The site on MinC, a septum formation inhibitor from Clostridium, posed a problem of mixed chemistry. Its strands offered aromatic and aliphatic side chains interspersed with polar and charged ones, while its loops presented a phenylalanine, glycines and an aspartate. A binder had to cover the greasy surface without leaving the polar groups unpartnered. The structures and binding outcomes described here all came from prediction rather than measurement.

Target sequence: MRRTVRSGQIINYPGNIVIIGDVNAGSEIYADGNIIVLGALKGYAHAGFGGNSKAIVAAFYLQPEILQIANVMTRSPEGSDKPQYPEVARVKGGTIIVEPYLPNKFI

Starting nanobody: QVQLQESGGGLVQAGGSLRLSCVASGRLSDSYTWVWFRQAPGKERKFVAAIRRDRINYAESVKGRFTISRDNAKNTVHLQMNSLKPEDTAVYYCHSSHISLFASYWGKGTQVTVSS

Numbering is sequential along each chain, not by an antibody scheme. All substitutions were in the nanobody, and each mutant was built on and compared with the baseline, the best design up to that point.

## Mutant 1

R55->Q, I99->M and S100->N came first. In CDR2, R55 had lain against target P14 and F49 and formed a salt bridge with D32. In CDR3, I99 had nestled among target Y30, Y44, A45, H46, I66, L67 and Q68, and S100 had touched Y44. Predicted affinity was far lower, and no reliable pose emerged. Glutamine's lack of charge may have contributed, though the substitutions could not be separated.

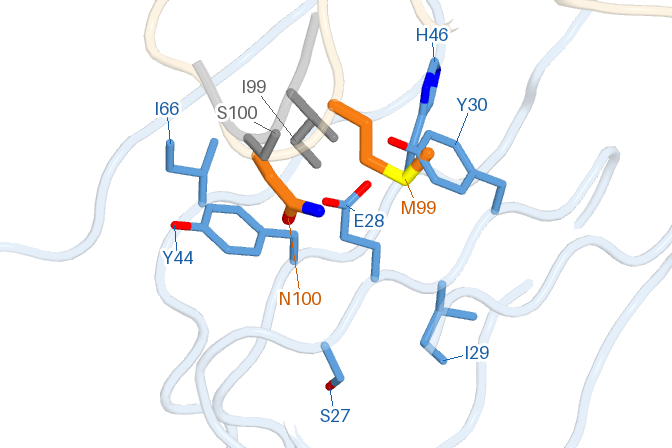
I99->M and S100->N, overlaid on the baseline pose near target Y30, Y44 and H46, with old side chains gray, new ones orange and target residues blue. Each close-up shows one of several predicted models, with close polar atoms joined by dashes; the text follows the consensus of the predictions, so the two can differ.

## Mutant 2

R52->N and F102->L changed a CDR2 arginine that had rested on target Y30 and F49, and a CDR3 ring that had covered target I66, M73, T74 and R75. This mutant was expected to be a much weaker binder and could not be placed with confidence. Both replacements were smaller, so they perhaps left nonpolar surface uncovered.

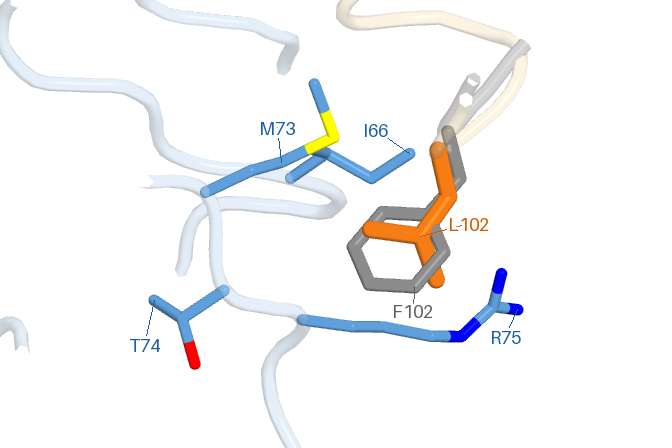
F102->L beside target I66, M73, T74 and R75.

## Mutant 3

R52->E, S100->T and F102->L altered the residues that had met target Y30 and F49, Y44, and the M73 patch, respectively. The mutant came out far behind in the prediction, its pose uncertain. Glutamate reversed a charge in the loop facing target D32, a possible added liability.

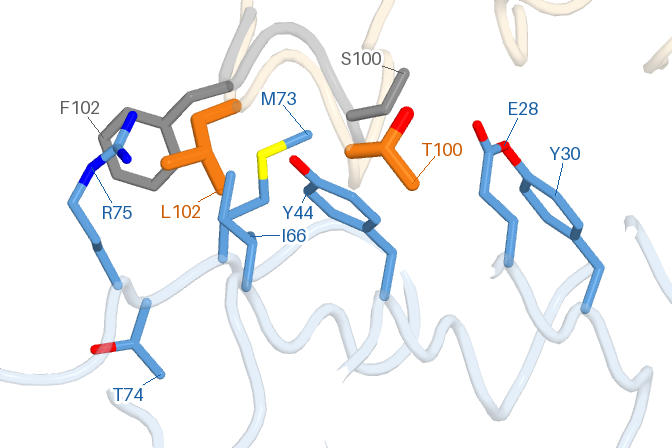
F102->L and S100->T, overlaid on the baseline pose near target Y44, I66 and M73.

## Mutant 4

R52->L, R55->V and F102->A replaced both arginines flanking target F49, along with the ring over target M73. The combination was predicted to diminish binding greatly and gave no dependable pose. Aliphatic side chains could not supply the arginines' polar interactions, and alanine probably covered little of the ring's footprint.

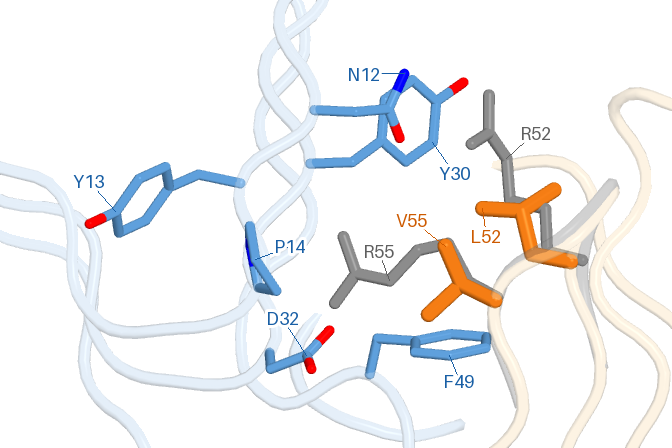
R55->V and R52->L, overlaid on the baseline pose near target Y30, D32 and F49.

## Mutant 5

Next came R55->S, S97->G and A103->F. R55 had paired with target D32, S97 had hydrogen-bonded to target Q68, and A103 had only grazed target M73. Predicted affinity was much lower, and the placement was unresolved. Losing the salt bridge and the hydroxyl together may have been costly, or the new ring may have crowded CDR3.

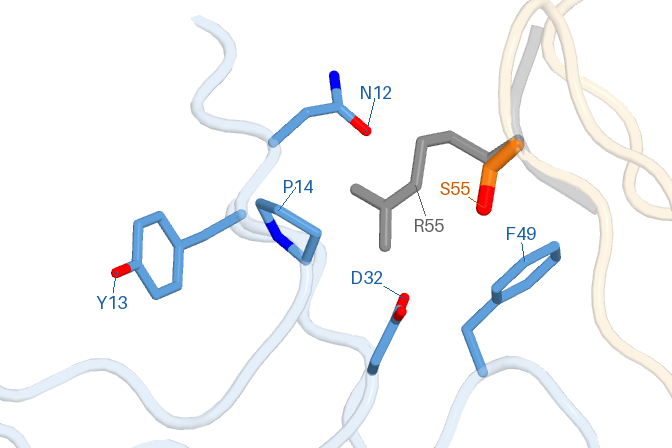
R55->S, overlaid on the baseline pose near target P14, D32 and F49.

## Mutant 6

R52->V and S97->M took away the arginine on target Y30 and F49 and the serine bonded to target Q68. A much weaker binder was expected, with no convincing complex. Valine plausibly lacked the reach, while methionine put bulk where a small hydroxyl had been.

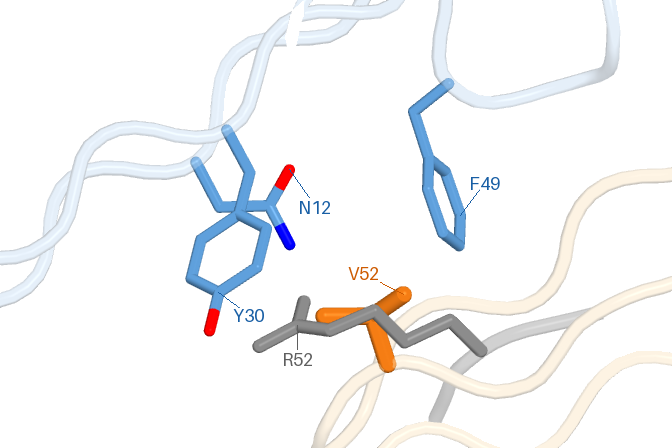
R52->V beside target N12, Y30 and F49.

## Mutant 7

R55->P and I99->L changed the partner of target D32 and the isoleucine set among target Y30, Y44 and H46. In the prediction this pair came out far behind, without a settled pose. Leucine was a conservative exchange, whereas proline removed a charge and constrained the backbone, making it the likelier cause.

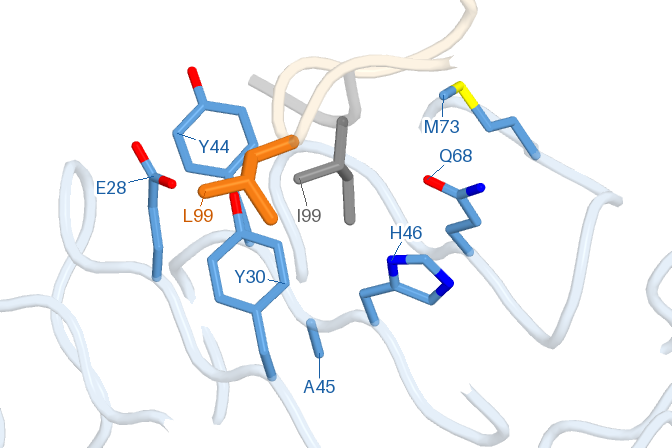
I99->L, overlaid on the baseline pose near target Y30, Y44 and H46.

## Mutant 8

This mutant carried R53->K, R55->S and I99->A. R53 had made no consistent contact, R55 had bridged to target D32, and I99 had occupied the patch around target Y44. The set was predicted to diminish binding sharply and yielded no trustworthy pose. Alanine probably left that patch underfilled, on top of the missing salt bridge.

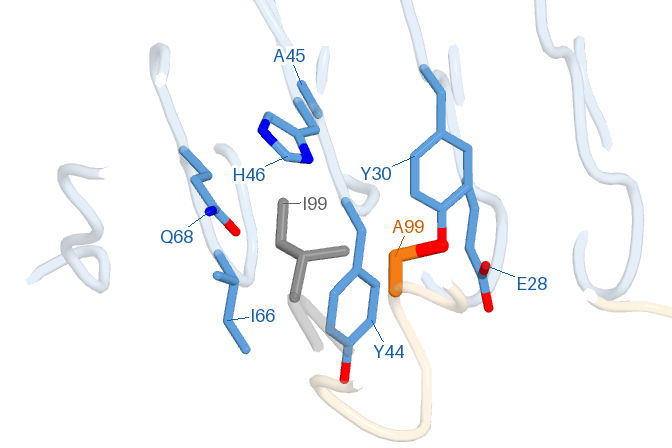
I99->A beside target Y30, Y44, H46 and I66.

## Mutant 9

R55->Y and S97->A replaced the partners of target D32 and Q68. Predicted affinity was again far lower, with the pose in doubt. Tyrosine might have packed against target F49, but it could not form a salt bridge, and alanine offered no side-chain hydrogen bond.

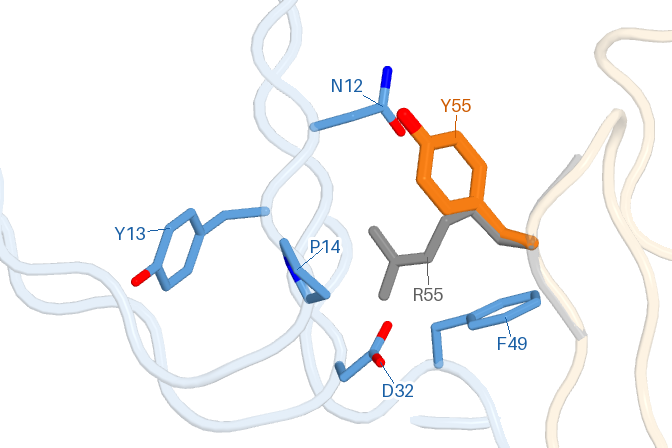
R55->Y, overlaid on the baseline pose near target P14, D32 and F49.

## Mutant 10

I51->F, H95->Y and S100->A changed residues that had, in turn, brushed target F49, leaned on N71 and touched Y44. The mutant came out about level in the prediction, and the baseline was kept.

Binder F51 still only brushed target F49, and A100 still met target Y44. Binder Y95 added a hydrogen bond to the backbone of target N71, and R52 gained one to target Y30. These bonds brought no net predicted benefit, for reasons the contacts did not reveal, but the three positions evidently tolerated some change.

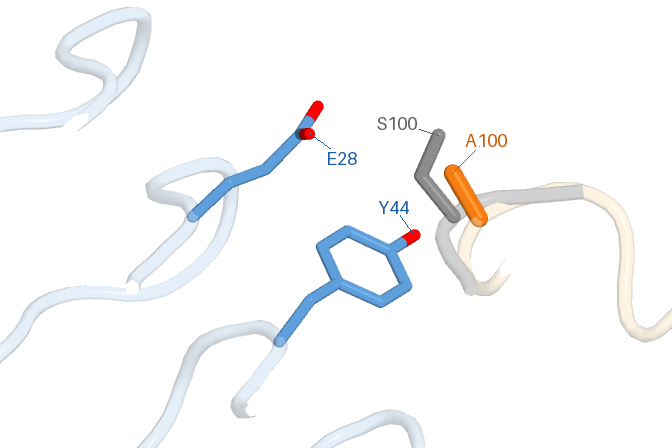
S100->A beside target E28 and Y44.

## Mutant 11

R52->V and H95->L replaced the arginine on target Y30 and F49 and the histidine against target N71. This was expected to be a far weaker binder, and no firm pose was found. Since position 95 had accepted tyrosine, suspicion fell on losing R52, although position 95 might have needed a ring.

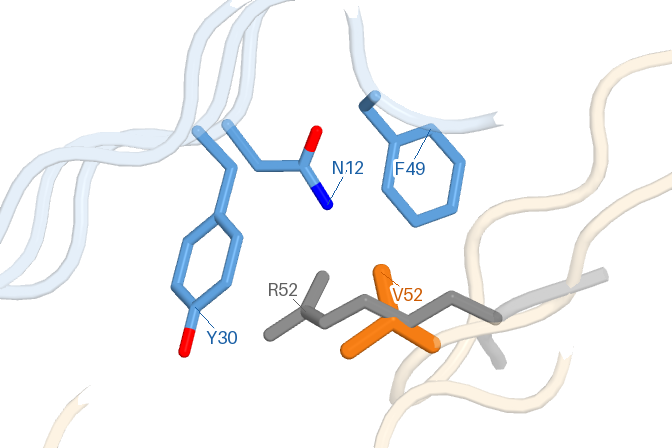
R52->V beside target N12, Y30 and F49.

## Mutant 12

A50->V, N57->D and F102->W came together. A50 and N57 had both touched target F49, with N57 also hydrogen-bonding to its backbone, and F102 had covered the target's M73 patch. Predicted affinity was much lower, with no credible placement. Valine or tryptophan may have been too bulky, or aspartate may have been repelled by target D32.

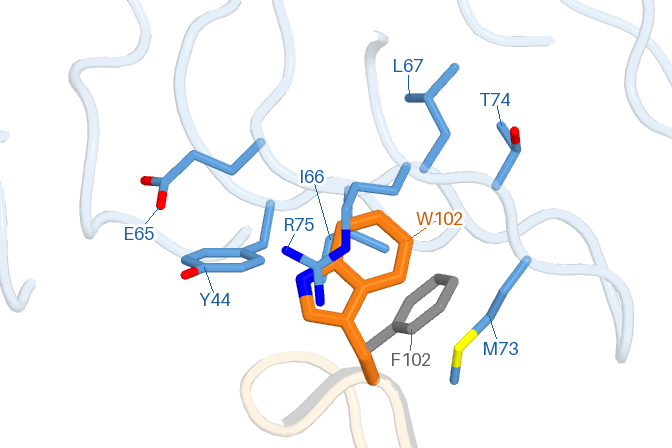
F102->W, overlaid on the baseline pose near target I66, M73, T74 and R75.

## Mutant 13

I51->L, N57->H and I99->L altered a marginal contact with target F49, the hydrogen bond to its backbone, and the residue set against target Y30, Y44 and H46. The mutant came out ahead in the prediction and became the baseline, carrying all three substitutions forward.

Binder L51 remained marginal, and H57 gave up the hydrogen bond to rest on target G50. Binder L99 kept target Y30, Y44, A45, H46 and I66 but lost L67 and Q68. The contacts did not explain the gain, and no single substitution could claim it. Leucine's presence here did strengthen the case against proline in mutant 7.

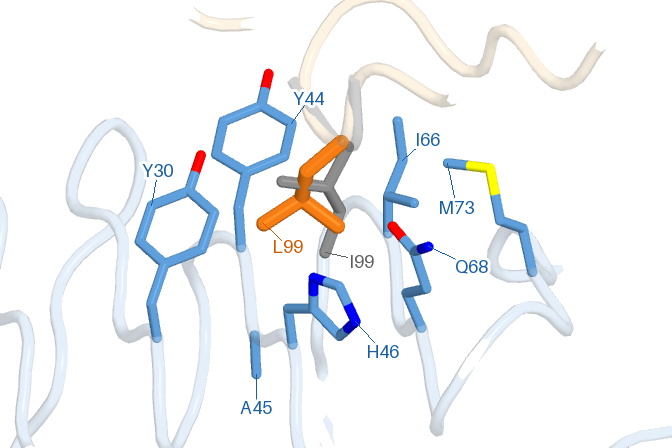
I99->L beside target Y30, Y44, H46 and I66.

## Mutant 14

T33->D and L99->R changed a CDR1 threonine that had touched target F49 and the leucine on the target's Y44 patch. They were predicted to diminish binding greatly, and the pose became unreliable. Both introduced charge against largely nonpolar surface, where shedding water was probably expensive.

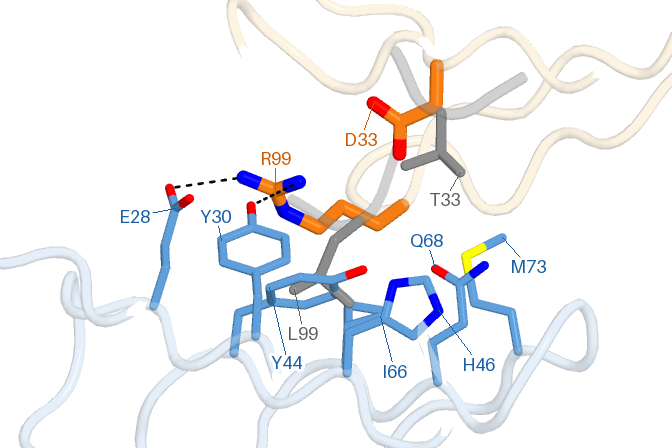
L99->R and T33->D, with target Y30, Y44, H46 and I66.

## Mutant 15

R55->Y, S100->N and F102->Y replaced the residues that had met target D32, Y44 and the M73 patch, respectively. The mutant came out far behind in the prediction and lacked a clear pose. The salt bridge was once more impossible, and the added hydroxyl at 102 may have fitted poorly.

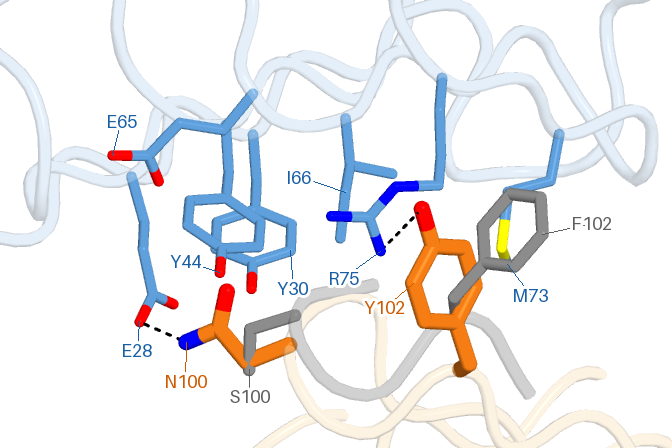
F102->Y and S100->N beside target Y44, I66, M73 and R75.

## Mutant 16

H57->N restored the original residue where histidine had rested on target G50, and S100->K replaced the serine on target Y44. Predicted affinity was higher, and this mutant became the baseline.

Binder K100 kept the contact with target Y44 and formed a salt bridge with E28. Binder N57 returned to target F49, now hydrogen-bonding to D32, and R55 gained a hydrogen bond to target N12. Lysine plausibly suited the spot because its hydrocarbon stem could lie along the ring while its tip reached the acid, though position 57 may have shared the credit.

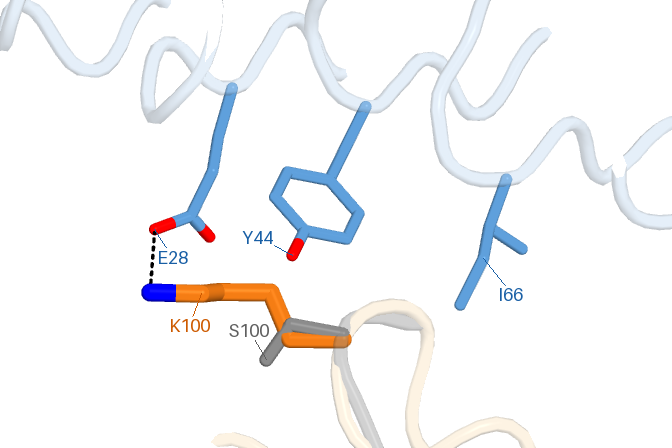
S100->K beside target E28, Y44 and I66.

## Mutant 17

L51->P, S97->G and L99->I changed the light contact with target F49, the hydrogen bond to Q68 and the leucine against Y44. A much weaker binder was expected, and no secure pose appeared. Isoleucine had been accommodated at the start, so backbone distortion by proline or loss of the serine hydroxyl seemed more likely responsible.

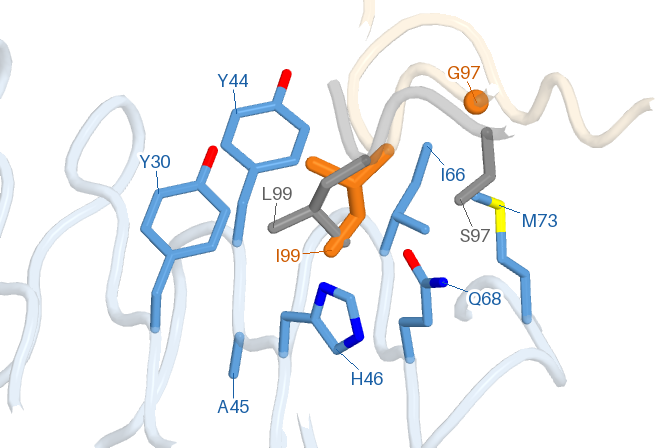
L99->I and S97->G beside target Y30, Y44, H46 and Q68.

## What the target asked of a binder

The best design was mutant 16, which differed from the start by I51->L, I99->L and S100->K. It was expected to be a much stronger binder than the starting nanobody, and its interface was modelled with confidence.

Final nanobody: QVQLQESGGGLVQAGGSLRLSCVASGRLSDSYTWVWFRQAPGKERKFVAALRRDRINYAESVKGRFTISRDNAKNTVHLQMNSLKPEDTAVYYCHSSHLKLFASYWGKGTQVTVSS

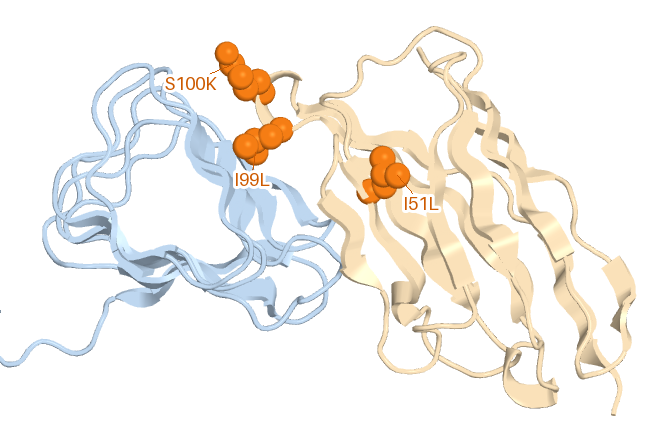
The final complex, with the target pale blue, the binder pale orange and side chains that differ from the start as orange spheres.

In CDR3, the predictions favored a branched aliphatic residue at 99 against target Y30, Y44, H46 and I66, and phenylalanine at 102 over target I66, M73, T74 and R75. They also favored serine at 97 for target Q68 and lysine at 100 for target E28.

Around target F49, they favored small, uncharged residues at binder positions 33 and 50, with R52 reaching target Y30, and R55 and N57 engaging target D32. Framework F47 covered target G50 and G51, while binder F37 and H95 met target N71. Binder positions 51, 57, 95 and 100 allowed some variation.

The changes to avoid were replacing R52, R55, S97 or F102, adding charge against the nonpolar patches, and putting proline in CDR2. Every mutant that did so had far lower predicted affinity, but each carried more than one substitution, so these individual preferences remained inferences.